# Swapping side chains on a minibinder against a DUF5615 protein

The binder covers a helical surface of a DUF5615 domain-containing protein from Pseudomonadota, where nonpolar side chains lie among charged ones. All structures and outcomes here come from computation, not from measurement.

Target sequence: MKLLLDENLSRRLVPFLQHAYPGTSQVVLLGLESASDREVWQKAKDDGYVIVTRDADFQELSLVWGQPPKVVRLRTLNQTRAATLKVLLDHRELIVESLVTHGLASVEIIP

Starting minibinder, 93 residues: GVYEFDDDYPKEEGYEDAMDAVDIMLELIKRYKENREKIRERILDAFKNGDFFENLELKNILELKEEDDETILILEFEDKDGKKFKLTVRIKN

Modelled complex:
């Protein structure tokens, strides 16, 4: 499972996610800094990314346009880089089970 | 945690990026109970590839010591001129 971190998640996390989520990137690293949500959506669909975001926008797009791509929404309060890394590493099994095993379009990670 | 920067550590770099890097290192150390050499190598490689520091390079983890009541990290940075700086971190467990 490879992740595409939304603009509001630090690109500096990408190297630390490669062991658990090989091929993970971030919108700025893909040259999508100025891209619309639709363009980010299409890139994730075409290249097989799971979108990771903190807001509802991509979940709302999922309801309208359907999967793929799949979406992970982080609703945790501590937004530091270390805390964000911890959340994604702690919940890897839950994310995979929800999105792959159960075929869900999205999952919310709540504290 | 107690952070001890060398007196000549570049003040213009600020301390927040170094402190953030330490928090990430501690998280990775907790998860990977592998050989300490492997953990050090993985951490250093990730920081090199992550563009984490502007004018410094994290060159070495000189000490990584976990005891029942304390974790000690000693980090070595290098600037563009090859000058080295240390950061010592002591964290009560």
């Amino acid at each position: 499972m490879k992740l595409l971190l939304d603009e509001n998640l630090s690109r500096r996390l990408v190297p630390f996610l490669q062991h658990a989520y090989p091929g993970t990137s971030q919108v700025v690293l893909l040259g999508l800094e100025s891209a619309s949500d639709r363009e980010v959506w299409q890139k994730a669909k075409d290249d097989g990314y799971v979108i990771v975001t903190r807001d509802a926008d991509f979940q709302e797009l999922s309801l309208v346009w359907g999967q793929p791509p799949k979406v992970v929404r982080l609703r945790t309060l501590n937004q530091t880089r270390a805390a964000t890394l911890k959340v994604l590493l702690d919940h890897r099994e839950l994310i995979v089970e929800s999105l792959v095993t159960h075929g869900l379009a999205s999952v919310e990670i709540i504290p | 945690g107690v952070y001890e920067f060398d007196d000549d550590y570049p003040k213009e770099e600020g301390y927040e990026d170094a402190m953030d890097a330490v928090d990430i290192m501690l998280e990775l150390i907790k998860r990977y109970k592998e050989n300490r050499e492997k953990i050090r190598e993985r951490i250093l490689d990730a920081f090199k590839n992550g563009d984490f520091f502007e004018n410094l390079e994290l060159k070495n983890i000189l000490e990584l010591k976990e005891e029942d009541d304390e974790t000690i990290l000693i980090l070595e940075f290098e600037d563009k001129d090859g000058k080295k700086f240390k950061l010592t971190v002591r964290i009560k467990n």

The target's surface includes nonpolar P15, F16, A82, L85 and L89, along with R12, H19, R81, K86 and D90. Every swap is in the binder, and each mutant is compared with the template, the best design up to that point.

## D to N at position 20, L to A at position 28

This mutant ranks far lower. In the template's first helix, D20 forms a salt bridge with target R81, and L28 rests on target F16. The swaps remove a charge and shorten a nonpolar side chain. Either could be responsible, and the mutant cannot be placed reliably on the target.

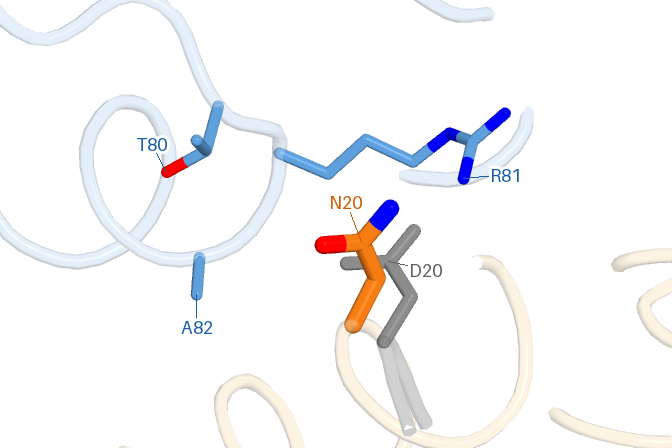
D to N at position 20 near target T80, R81 and A82, with the old side chain gray, the new one orange and target residues blue. Here and below, any dashes link polar atoms that lie close in one sampled model; the description keeps to bonds found in a majority of the models.

## R to Q at position 42, F to Q at position 52

The two glutamines put the design far lower. Binder R42, in the second helix, lay against target H19, while loop residue F52 touched target R12, F16 and R81. Losing the aromatic ring may be costly, but the mutant's position is uncertain and neither swap is isolated.

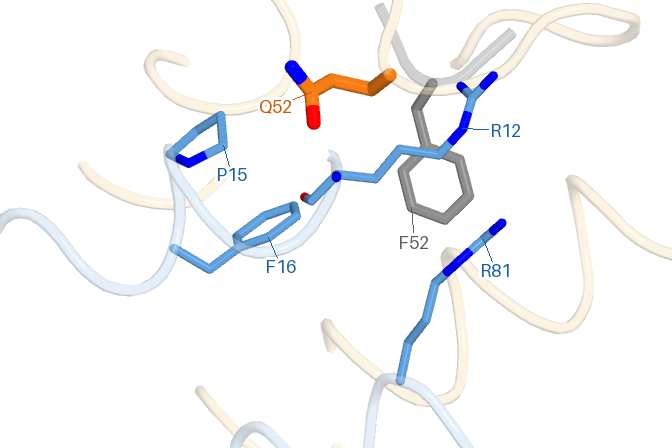
F to Q at position 52, with target R12, P15, F16 and R81.

## I to W at position 24, R to L at position 42

This pair ranks far lower. Binder I24, in the first helix, fitted against target F16 and A82, and binder R42 met target H19. No dependable complex emerges. Tryptophan may be too bulky, though the leucine could also contribute.

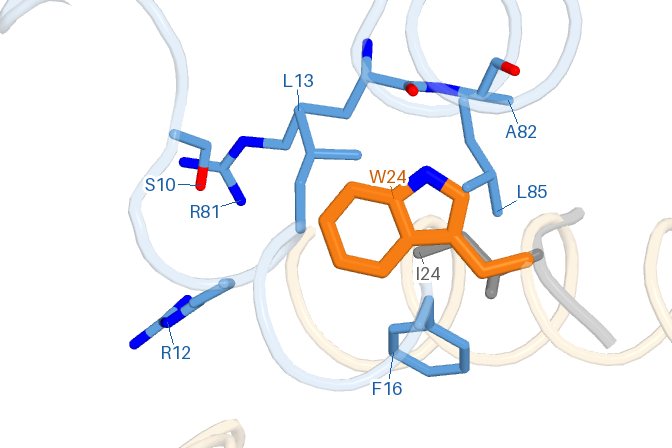
I to W at position 24, among target residues including F16, R81, A82 and L85.

## N to E at position 49

The mutant ranks higher and becomes the template. In the binder's second helix, N49 only grazed target P15, whereas E49 lies against it. Glutamate is one carbon longer, so the gain plausibly comes from reaching the proline ring.

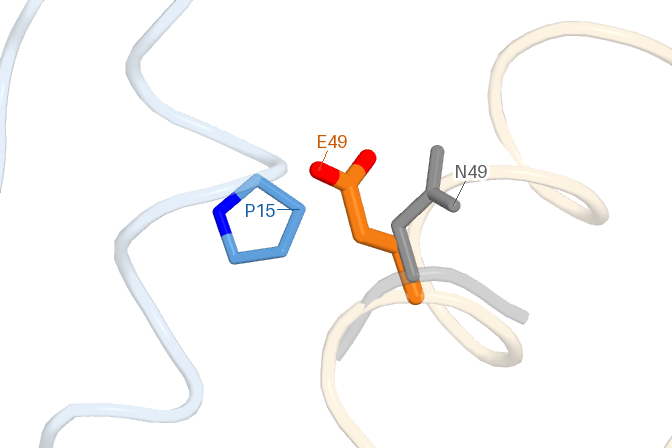
N to E at position 49, beside target P15.

## E to D at position 27, R to E at position 31

Together these first-helix swaps rank far lower. Binder E27 leaned on target K86. Binder R31 touched target L89 and paired with target D90, although it sat near the like charge of K86. Glutamate might repel D90, and aspartate has less reach, but there is no trustworthy arrangement in which to check either idea.

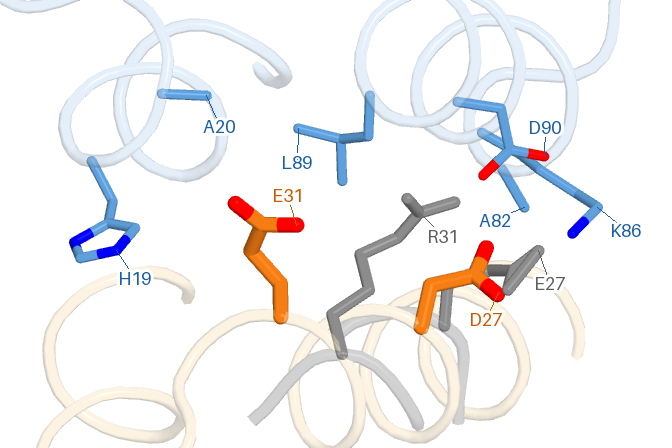
E to D at position 27 and R to E at position 31, near target K86, L89 and D90.

## D to T at position 20

On its own, this swap ranks far lower. In the current template, D20 makes a salt bridge with target R81 and a hydrogen bond to the backbone of target A82. Neutral threonine cannot supply the charge pair, and the mutant finds no clear placement, suggesting that aspartate anchors the helix.

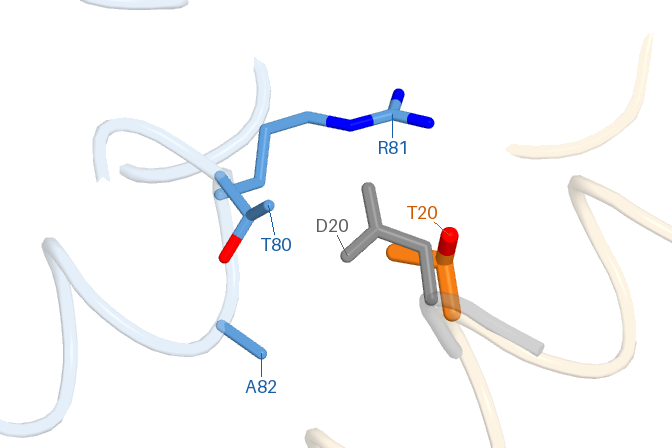
D to T at position 20, with target T80, R81 and A82.

## R to D at position 31, A to G at position 46

The result ranks lower. Binder D31 still touches target L89, but the salt bridge to target D90 is gone. In the second helix, A46 sat against target P15 and F16, which glycine, lacking the methyl group, hardly reaches. Either loss could matter.

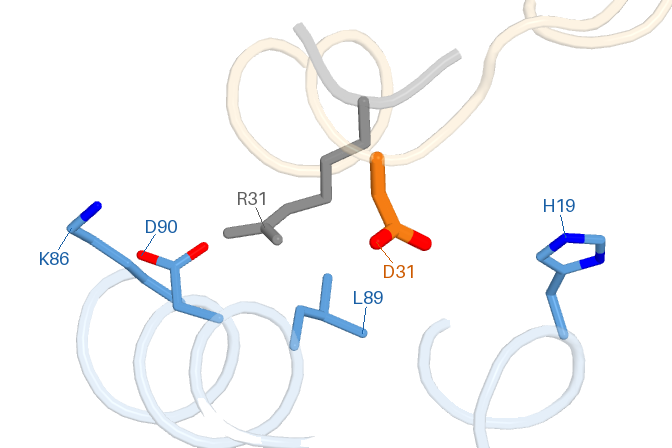
R to D at position 31, with target H19, K86, L89 and D90.

## E to V at position 27, L to M at position 28

This mutant ranks higher, and both swaps enter the template. Where E27 met only target K86, V27 also reaches target A82 and L85. M28 keeps leucine's contact with target F16 and adds L85. Meanwhile, binder I24 loses touch with L85, and binder R31 is no longer close to the positive K86. Broader nonpolar coverage probably helps, though the swaps cannot be credited separately.

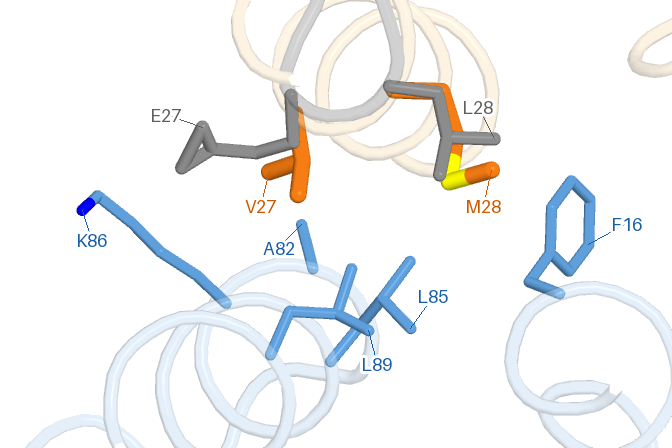
E to V at position 27 and L to M at position 28, near target F16, A82, L85 and K86.

## D to Y at position 20, F to L at position 47

With these swaps the design falls far lower. Tyrosine removes the charge that binder D20 offered target R81, and leucine replaces a second-helix ring that rested on target F16. The new contacts are uncertain, but the drop fits the earlier losses of D20.

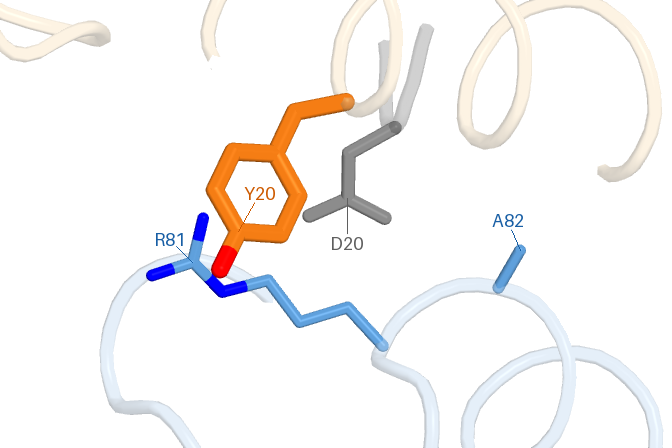
D to Y at position 20, laid onto the earlier design's pose, with target R81 and A82.

## I to Y at position 24

Tyrosine here ranks far lower. Binder I24 nestled among target F16, R81 and A82, and the mutant has no convincing fit. As with tryptophan, a large ring seems poorly matched to this space.

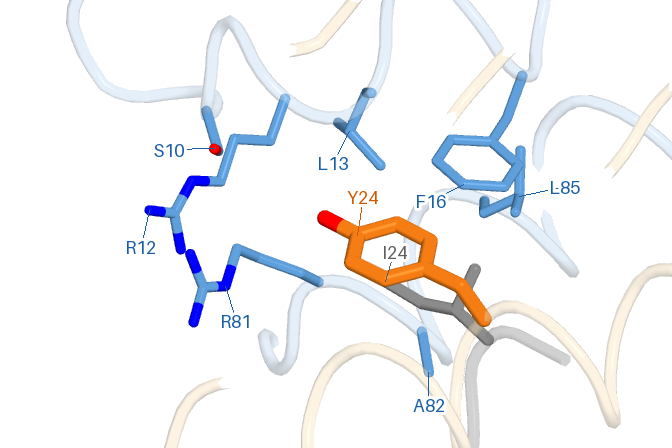
I to Y at position 24, among target residues including F16, R81 and A82.

## D to E at position 17, R to A at position 31

The ranking is about the same, so the template stays. In the first helix, D17 only brushed target R81, and E17 has no lasting partner. A31 still touches target L89 but lacks arginine's hydrogen bond to its backbone. Binder Y32 gains a hydrogen bond to the backbone of target F16 and contacts with target A20 and L89. Binder D20 fits less closely against target R81, and binder F52 leaves target R12. These shifts may cancel.

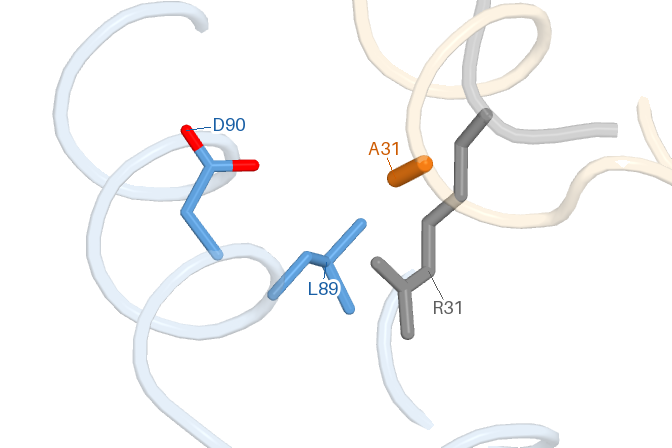
R to A at position 31, with target L89 and D90.

## Y to S at position 32

This mutant ranks roughly level and is not kept. The template's loop residue Y32 only skims target H19, and serine makes no consistent contact, so the ring appears to contribute little.

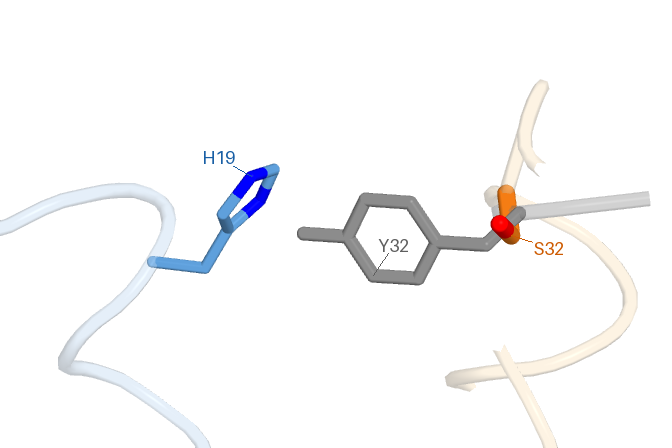
Y to S at position 32, beside target H19.

## Y to K at position 15, R to H at position 31

The pair ranks higher and is carried forward. Binder position 15, in the first helix, has no persistent target contact before or after. H31 rests on target L89 as arginine did, without the backbone hydrogen bond. The contacts do not explain the gain.

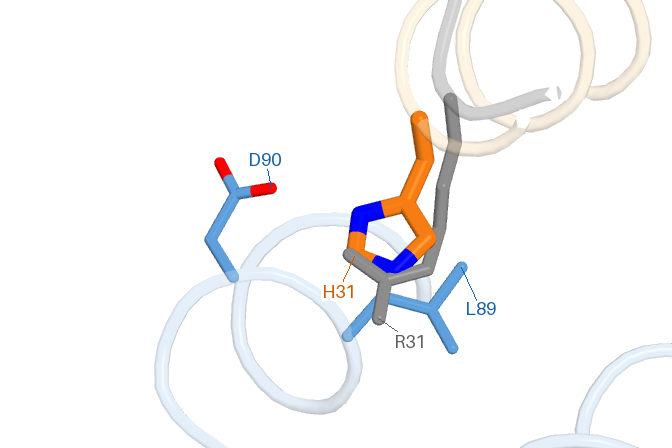
R to H at position 31, with target L89 and D90.

## D to N at position 8, I to V at position 91

The rank hardly moves, and the template is unchanged. Binder position 8 lies in a loop and position 91 in the fourth strand. Neither engages the target steadily in either form, consistent with a neutral outcome.

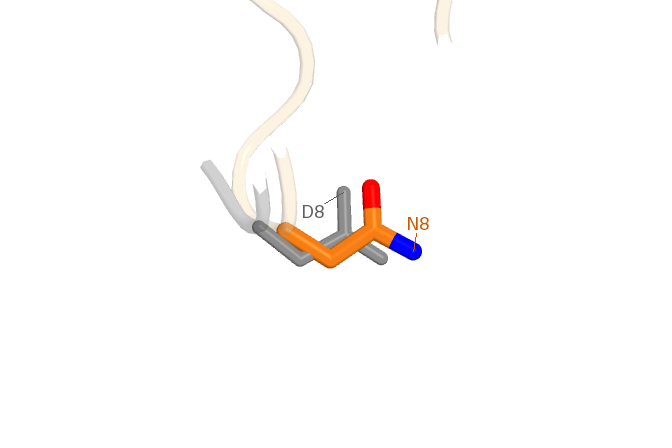
D to N at position 8, with no target residue near enough to draw.

## I to L at position 24

Leucine ranks far lower. Binder I24 touched target F16 and A82, while L24 keeps F16 and trades A82 for target R81 and L85. Binder F52 shifts from R81 to F16, and binder R42 gains a hydrogen bond to target H19. Leucine and isoleucine are the same size, so the fit probably depends on where the side chain branches.

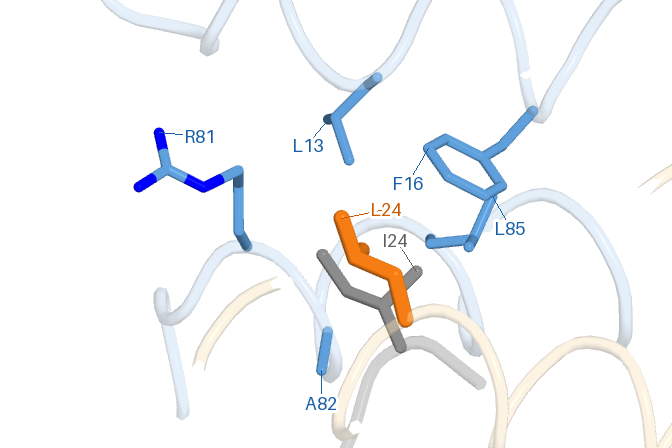
I to L at position 24, with target L13, F16, R81, A82 and L85.

## Y to R at position 32, A to M at position 46

This combination ranks lower. Each position keeps its partners: target H19 for R32, and target P15 and F16 for M46. However, binder V27 loses target A82, and binder R42 loses H19. Methionine's bulk may nudge the binder aside, though arginine could share the blame.

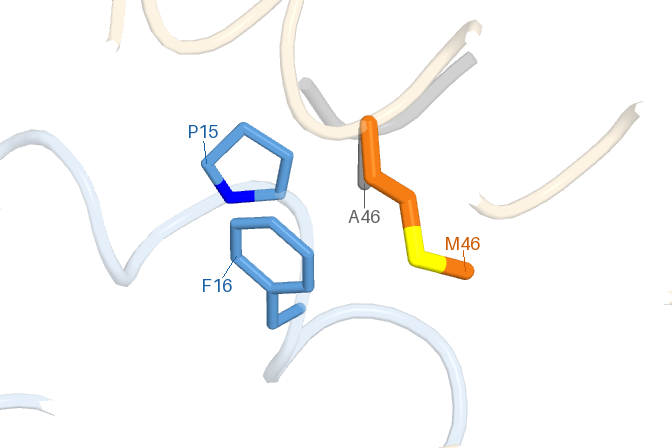
A to M at position 46, with target P15 and F16.

## The resulting design

The best design overall carries K15, V27, M28, H31 and E49. It ranks far higher than the start, and its interface is predicted with confidence.

Final sequence: GVYEFDDDYPKEEGKEDAMDAVDIMLVMIKHYKENREKIRERILDAFKEGDFFENLELKNILELKEEDDETILILEFEDKDGKKFKLTVRIKN

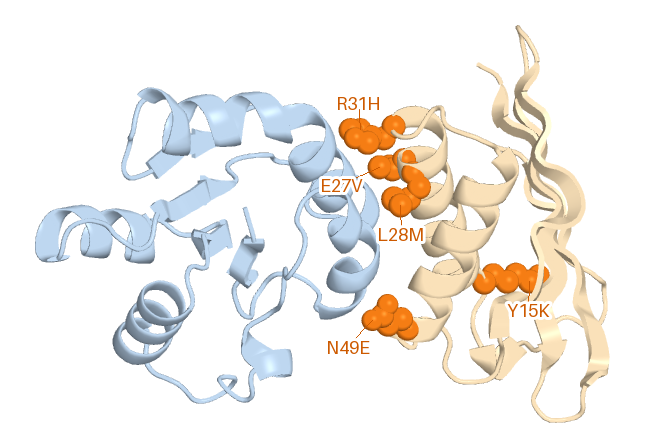
The final complex, with the target pale blue, the binder pale orange and side chains that differ from the start as orange spheres.

## What this target wants from a binder

The predictions favor aspartate at binder position 20, paired with target R81, and isoleucine at 24, against target F16 and A82. Single swaps support both. Beside them, nonpolar V27 and M28 together cover target F16, A82, L85 and K86, while the longer E49 reaches target P15.

The predictions also favor keeping small A46 and aromatic F47 against target F16, and aromatic F52 against target R12 and R81, though that evidence comes from paired swaps. Binder R42 meets target H19, and the backbone of binder D51 hydrogen-bonds to target R12. Positions 31 and 32 look more forgiving, with histidine at 31 resting on target L89.

For predicted binding, avoid removing the charge at 20 or putting leucine or a large ring at 24. More tentatively, avoid acidic side chains at 31, and glycine or methionine at 46.